# Side-Chain Replacements in an Antibody Fv Against a DUF2158 Protein

The target is a DUF2158 domain-containing protein from an unclassified Bradyrhizobium: MTKPSFEIGDTVTLTSGGHLMTVISIDPEDVVTCAWSVREDIKSKGFPGAALIKADKPQTLEELLAG

The starting antibody Fv is: VH: QVQLVQSGAEVKKPGSSVKVSCKASGGTSSDFNFGWVRQAPGQGLEWVGSVERKKGIPNYARKFQGRVTITADKSSNIAYMELTSLRFEDTAVYYCARGLTIIWDADDDDDDDGESVWGQGTTVTVSS VL: QSALTQPPSASGSPGQSVTISCTGTYNNIGARNFVSWYQQHAGKVPKLMIFEVSKRASGVPDRFSGSKSGNTASLTVSGLQAEDEADYYCSSFDIVNITFVFGGGTKLTVL

Modelled complex:
Amino acid sequence: MTKPSFEIGDTVTLTSGGHLMTVISIDPEDVVTCAWSVREDIKSKGFPGAALIKADKPQTLEELLAG
Amino acid sequence: QVQLVQSGAEVKKPGSSVKVSCKASGGTSSDFNFGWVRQAPGQGLEWVGSVERKKGIPNYARKFQGRVTITADKSSNIAYMELTSLRFEDTAVYYCARGLTIIWDADDDDDDDGESVWGQGTTVTVSS
Amino acid sequence: QSALTQPPSASGSPGQSVTISCTGTYNNIGARNFVSWYQQHAGKVPKLMIFEVSKRASGVPDRFSGSKSGNTASLTVSGLQAEDEADYYCSSFDIVNITFVFGGGTKLTVL
């Protein structure tokens, strides 16, 4: 299947499921660094792009359509 | 109940350095992450930086990069913030807190999310 | 100048509701739910009230609530009481600059 392209600010999750994350950087070598919060802390981890899928974020799509 | 106890007030001259300590005690504090926030007189809160205690990885607000060093003693529950080349505008109360930390290469397990706790603050006065 | 914009003051009478706004950008508020709110009484240390936009910290009464719309977060204090008089700060995480940011603070006065 086609790999999704990612941008900083995208909402993503692992293909296996789990919590929502935010893309904060994209390495040219297809490593996507994601962040999520645990209370006041920000946790971050790099994933291969193939391990991620975009989560549906109606607000993001609505912003693009309105623009 | 977890408590953060900070070192005492400091009066420093411009161009010197200050090192503030923050000791965590009580509870299950072995993996504390320490955030540092300052507050100048009559002003708001400003994030200085943080340190991930387990790996000792610091993060700094861009404004302080090059002048601040934040460390944690892995064998104790003590974190330090050192600020160099002090200026009059560095006069502030410096707080350490459990929270406001950036943790790189985090494990999927996240059972280290203790309650928010703030130290009592350390007044640093930069005066000639 | 603060990265997040709050009104410098807000006021209400006991029993009323007051909402304090916190406006930023897509990168520091709109992108995700990283907003926290802190209460600071005069001469005291800050206390976490709300984290992750709308989750109350332990021991915080349910008359404190948080929300977000677009790039603006809000703290609502309902059933206002005298002890709610304090400074309130929002904070968030900037996903581009990789830093925590604070609002300038709002002094809440109970009339």

Numbering is sequential along each chain. Antibody residues are labelled VH or VL, and unlabelled residues belong to the target. All structures and effects on binding are computed predictions, not measurements.

The site centres on two target strands joined by a turn at R39 and E40. CDR-H3 pairs with the backbone of I42 and S44, while VL side chains cover W36, S37, I42 and the neighbouring patch of I8, T22 and I24. Each step alters the parent sequence, the best design so far.

Step 1. Per the model, VH D110E/VL Y26E probably enhances recognition of the target. Either acid at VH 110, in CDR-H3, only grazes K43, and the CDR-L1 replacement loses a hydrogen bond to the G9 backbone. Nearby, VL N33 gains a hydrogen bond to S37 and VL F34 reaches T22. The replaced residues' own contacts do not explain the gain. This variant becomes the parent sequence.

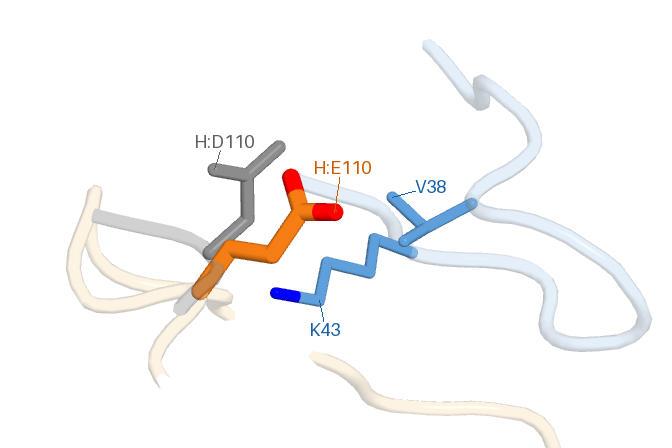
VH D110E beside V38 and K43, with the old side chain gray, the new one orange and target residues blue. These views use one predicted model apiece and draw its polar contacts as dashes; the description keeps to bonds found in a majority of the models.

Step 2. Note that VH W104I/A106P/E110D with VL R32A is expected to strengthen the complex. VH I104 gives up tryptophan's packing on I24 and S44. VH P106 still packs on W36 and K43 but, lacking an amide hydrogen, loses the backbone bond to S44. The restored VH D110 bonds through its backbone to K43. VL A32 sheds arginine's contacts with T11, L20 and T22, while the VL A31 backbone bonds to K57. Smaller side chains and a stiffer loop may fit better, though no replacement can be credited alone. All four are carried forward.

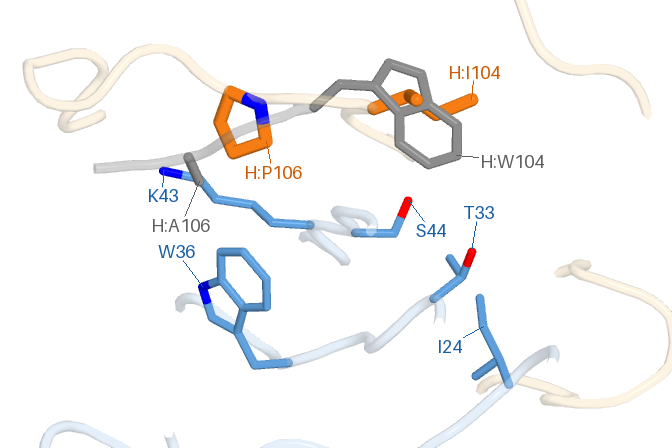
VH A106P and W104I near I24, W36, K43 and S44.

Step 3. In silico, the affinity of VH I103W/D108N/E115R with VL F51K falls far below that of the parent sequence. No reliable binding pose emerges. VH I103 had packed on D41 and K43, and framework residue VL F51 on R39. Tryptophan may crowd the paired strands, and two new positive charges near R39 may repel it.

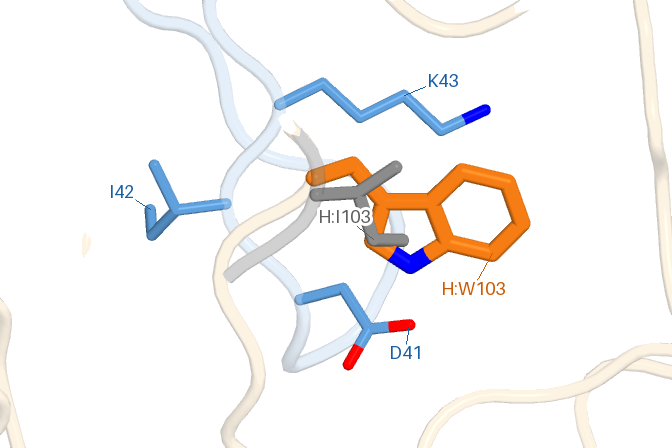
VH I103W beside D41, I42 and K43.

Step 4. VH R98Q/G99M/I104L with VL A32N is expected to lower affinity sharply, and the model cannot place the antibody with confidence. All four original residues touch the target only lightly, so lost contacts explain little. Possibly VH G99, beside E40 and D41, leaves no room for a side chain.

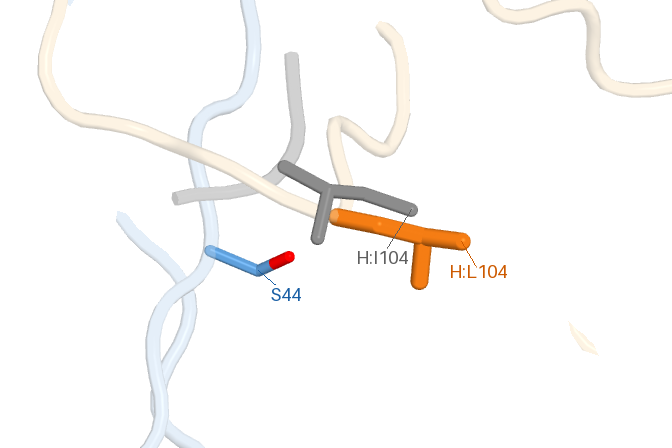
VH I104L beside S44.

Step 5. According to the model, VL E26Y probably improves recognition. Glutamate made no lasting contact, whereas the restored tyrosine packs on G9 and hydrogen-bonds to its backbone. Glycine leaves the main chain exposed, which plausibly suits a ring tipped with a hydroxyl. This single replacement isolates the benefit in the present background, although step 1 shows that the contact is not essential. The variant becomes the parent sequence.

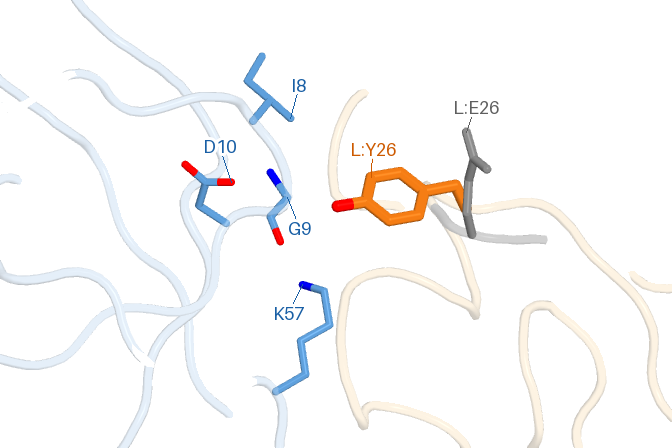
VL E26Y near I8, G9, D10 and K57.

Step 6. VL F34G/I95V is expected to weaken the complex greatly. Glycine removes the CDR-L1 ring that covered W36, S37 and I42. In CDR-L3, valine keeps T22 but no longer reaches I8 or I24. Loss of hydrophobic packing is the likely cause, with each position's share unknown.

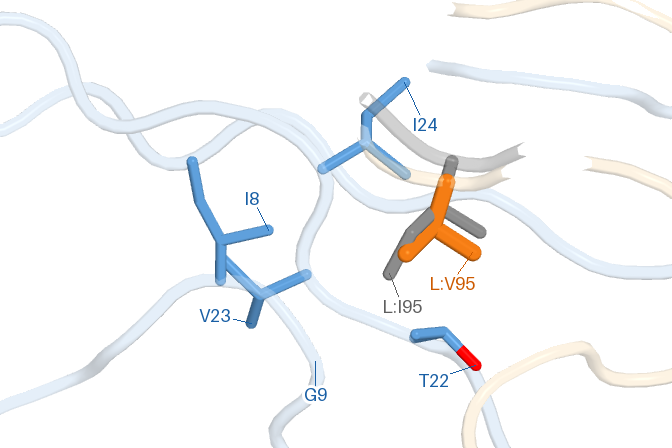
VL I95V facing I8, T22 and I24.

Step 7. For VH L100H/D111R/D112P with VL S36N, computed affinity declines steeply and the pose becomes uncertain. VH L100 had bonded to D41 through its backbone, while the others lay loosely against the target. Arginine near K43 could be repelled, and proline could distort CDR-H3.

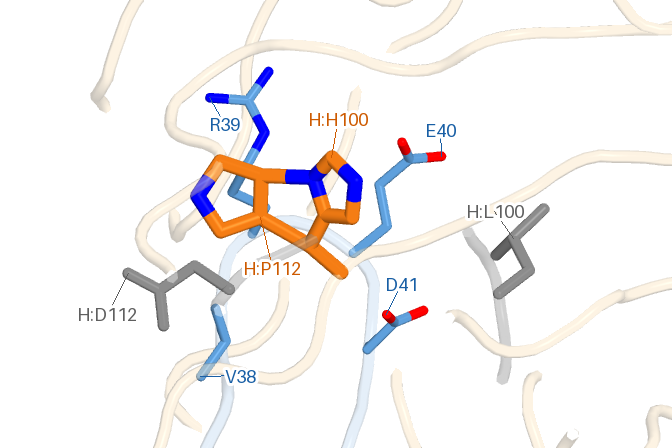
VH L100H and D112P laid onto the parent pose, near V38, R39, E40 and D41.

Step 8. VH L100I/I102A/I104L with VL E52Y is expected to reduce affinity severely, leaving no dependable pose. VL E52, in CDR-L2, had hydrogen-bonded to S37 and the R39 backbone. A bulky tyrosine may be unable to reproduce those bonds, but the three CDR-H3 replacements could also be responsible.

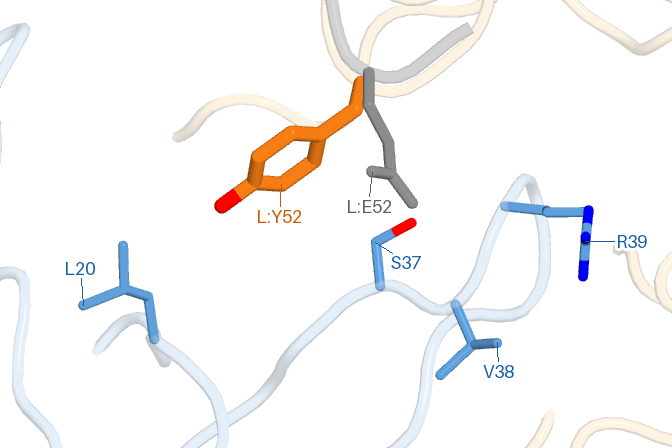
VL E52Y near S37, V38 and R39.

Step 9. Per the model, VH S116T/VL I95Y probably impairs recognition. Threonine keeps serine's hydrogen bond to E40 and adds packing. Tyrosine retains I8 and I24 but loses T22, while VL I98 leaves I24 and VL Y26 loses its bond to G9. The ring may be too large for this patch, displacing its neighbours.

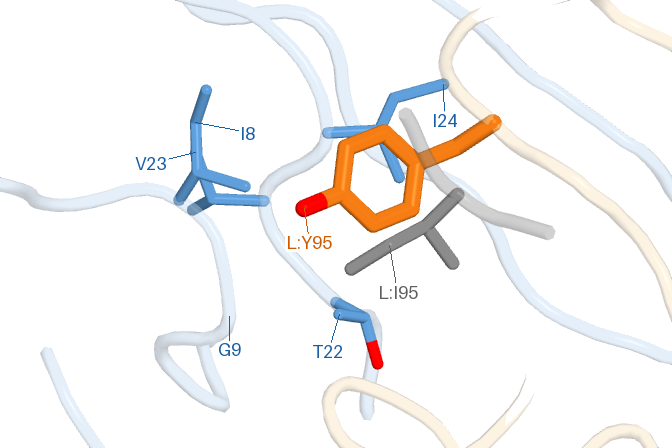
VL I95Y facing I8, T22 and I24.

Step 10. Note that VH D105I is expected to weaken the complex substantially. The backbone hydrogen bond from this position to S44 disappears, as do the VL Y26 bond to G9 and VL I95 packing on I8. Aspartate's steady contact was through its main chain, so it may act by supporting a loop shape that branched, nonpolar isoleucine disfavors.

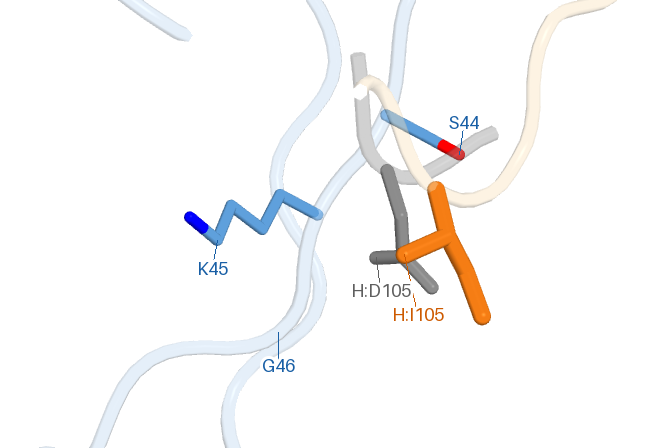
VH D105I beside S44, K45 and G46.

Step 11. In silico, VH G99R/T101Y with VL A32I/V96T binds far more weakly than the parent sequence. VH R99 forms a salt bridge with D41 but lies close to the like charge of R39. VH Y101 loses threonine's backbone bonds to D41 and I42, and contacts at the two VL positions change little. The salt bridge apparently cannot offset the disturbed strand pairing.

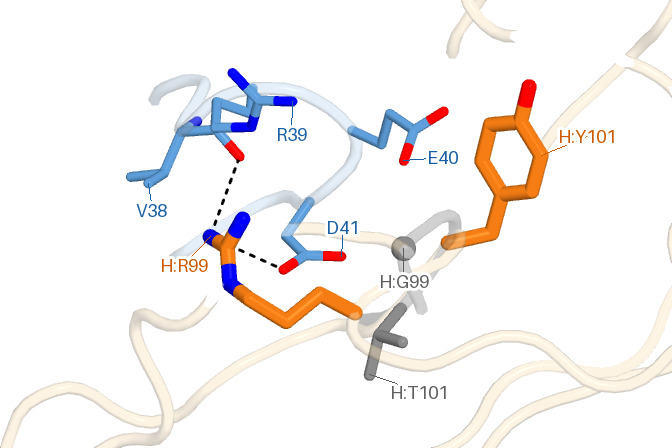
VH T101Y and G99R near R39, E40 and D41.

Step 12. VL F51E/V96A is expected to leave affinity about the same. Glutamate exchanges ring packing on R39 for a salt bridge and bonds to the E40 backbone, while alanine drops a faint contact with I8. VH R98 gains a salt bridge to D41, but VL E52 and VL Y26 lose their bonds to the R39 and G9 backbones. Gains and losses seem to cancel, and the parent sequence stays.

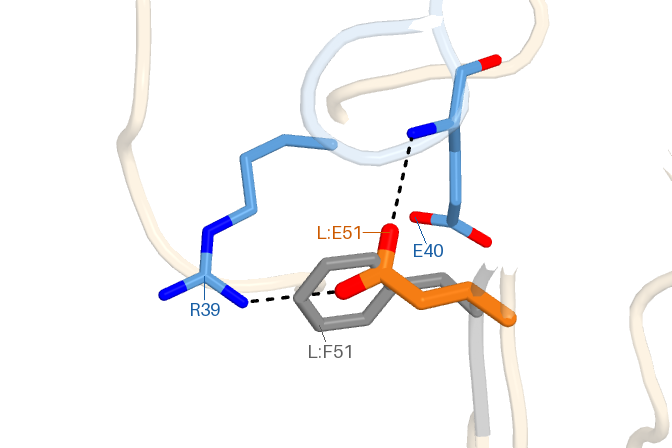
VL F51E beside R39 and E40.

Step 13. By the model's estimate, VL I98L probably leaves recognition intact. Both isomers pack on I24 from CDR-L3, suggesting that the exact branching matters little here. The replacement is not kept.

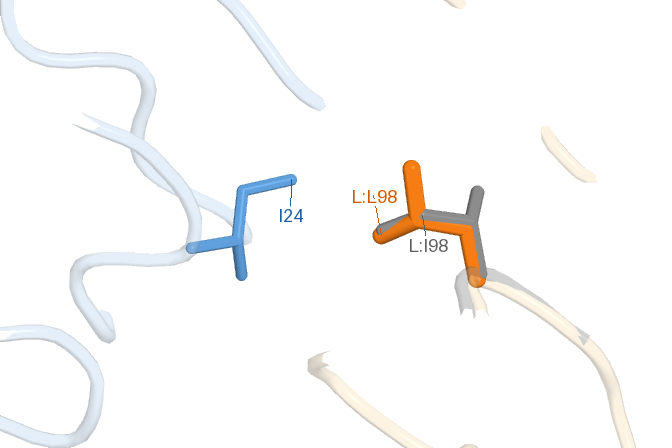
VL I98L against I24.

Step 14. VH R98G/S116I with VL F34L/E52R is expected to destabilize the complex severely, and no convincing pose is found. Isoleucine lacks the hydroxyl that bonded to E40, leucine replaces the ring over W36, and VL R52 puts positive charge beside R39. Any of these could contribute.

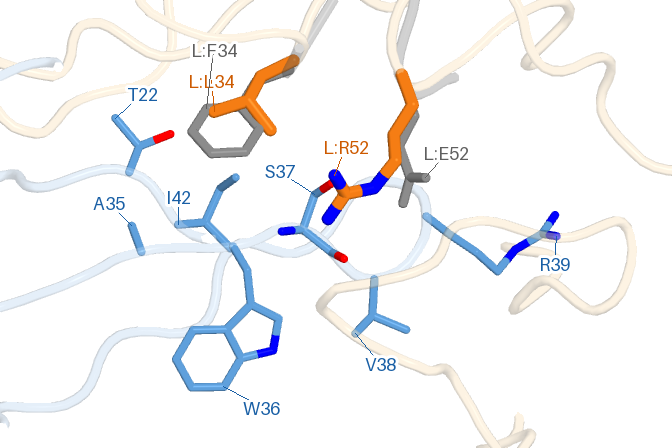
VL F34L and E52R laid onto the parent pose, near W36, S37, R39 and I42.

Step 15. With VL F34K, computed affinity drops far below that of the parent sequence. This replacement alone leaves the antibody without a reliable pose. Phenylalanine had covered W36, S37 and I42, a largely nonpolar surface that presumably accommodates a flexible, charged lysine poorly.

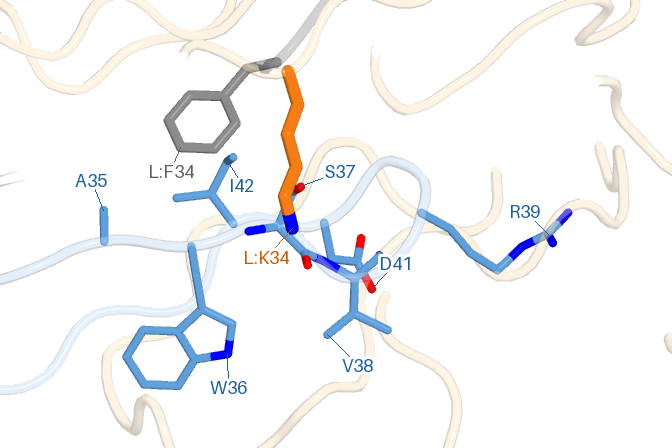
VL F34K laid onto the parent pose, near W36, S37 and I42.

Step 16. VH P106I/VL F34W is expected to lower affinity. Isoleucine keeps the packing on W36 and K43 and restores the backbone bond to S44. Tryptophan adds packing on T22 and A35 and a hydrogen bond to S37, although VL A32 loses T22 and VH I103 loses D41. The richer contacts do not explain the decline; the larger side chains may strain the fit.

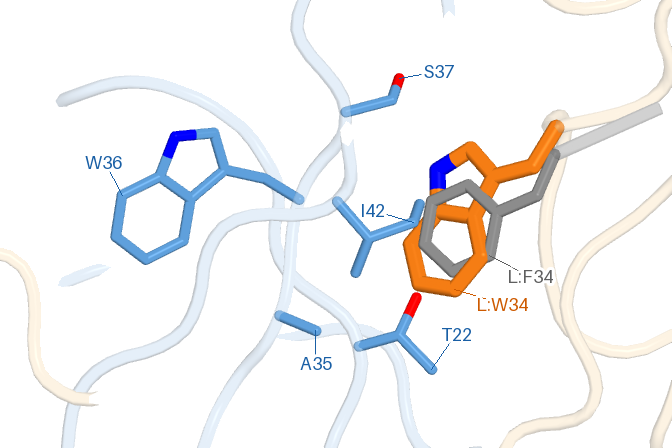
VL F34W near T22, A35, W36, S37 and I42.

Step 17. Per the model, VH P106A/VL F100Y probably leaves recognition unchanged. Alanine retains the packing on W36 and K43 and regains the S44 bond. In CDR-L3, tyrosine still packs on I42 and adds bonds to the E40 and I42 backbones. These bonds may merely replace ones to water. Neither replacement is kept.

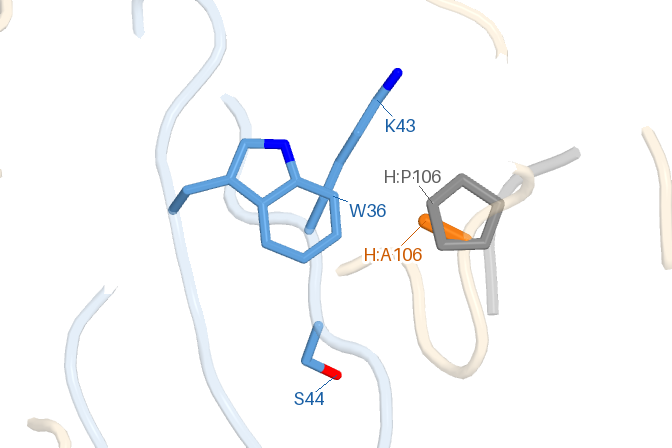
VH P106A beside W36, K43 and S44.

Step 18. VH T101F/I104V is expected to leave the complex about as stable as before. Phenylalanine trades the hydrogen bond to D41 for packing but preserves the backbone pairing with I42, and valine still only brushes S44. A ring at VH 101 is thus tolerated, so aromatic bulk alone seems not to explain step 11. The parent sequence is retained.

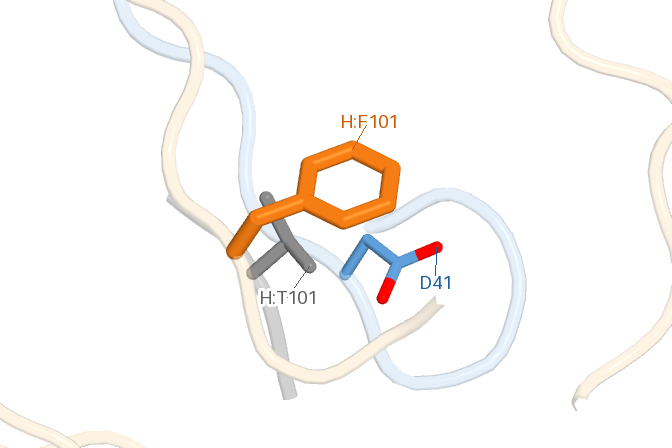
VH T101F beside D41.

The best design is the one from step 5, predicted to bind far better than the start and with a confidently modelled interface. Its net replacements are VH W104I/A106P and VL R32A: VH: QVQLVQSGAEVKKPGSSVKVSCKASGGTSSDFNFGWVRQAPGQGLEWVGSVERKKGIPNYARKFQGRVTITADKSSNIAYMELTSLRFEDTAVYYCARGLTIIIDPDDDDDDDGESVWGQGTTVTVSS VL: QSALTQPPSASGSPGQSVTISCTGTYNNIGAANFVSWYQQHAGKVPKLMIFEVSKRASGVPDRFSGSKSGNTASLTVSGLQAEDEADYYCSSFDIVNITFVFGGGTKLTVL

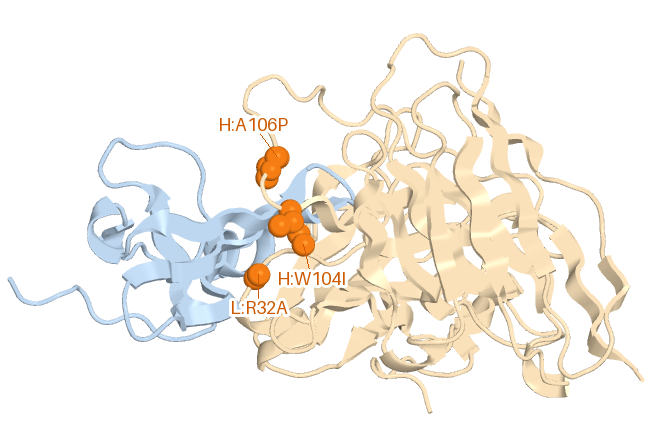
The final complex, with the target pale blue, the antibody pale orange and side chains that differ from the start as orange spheres.

The predictions favor a binder that keeps VH 101, 103 and 105 paired with the backbone of I42 and S44. Aspartate is preferred to isoleucine at VH 105, and proline or alanine suits VH 106. In VL, they favor phenylalanine at 34 over W36 and I42, tyrosine at 26 against G9, isoleucine at 95 on the I8, T22 and I24 patch, and isoleucine or leucine at 98. Glutamate at VL 52 and a hydroxyl at VH 116 supply polar contacts around the turn, while VL 51 accepts a ring or an acid beside R39.

The clearest things to avoid are lysine at VL 34 and isoleucine at VH 105. Positive charge near R39, side chains at VH 99 and resizing VL 95 also look unfavorable, though these appear only in combined replacements. Extra contacts do not by themselves raise predicted affinity.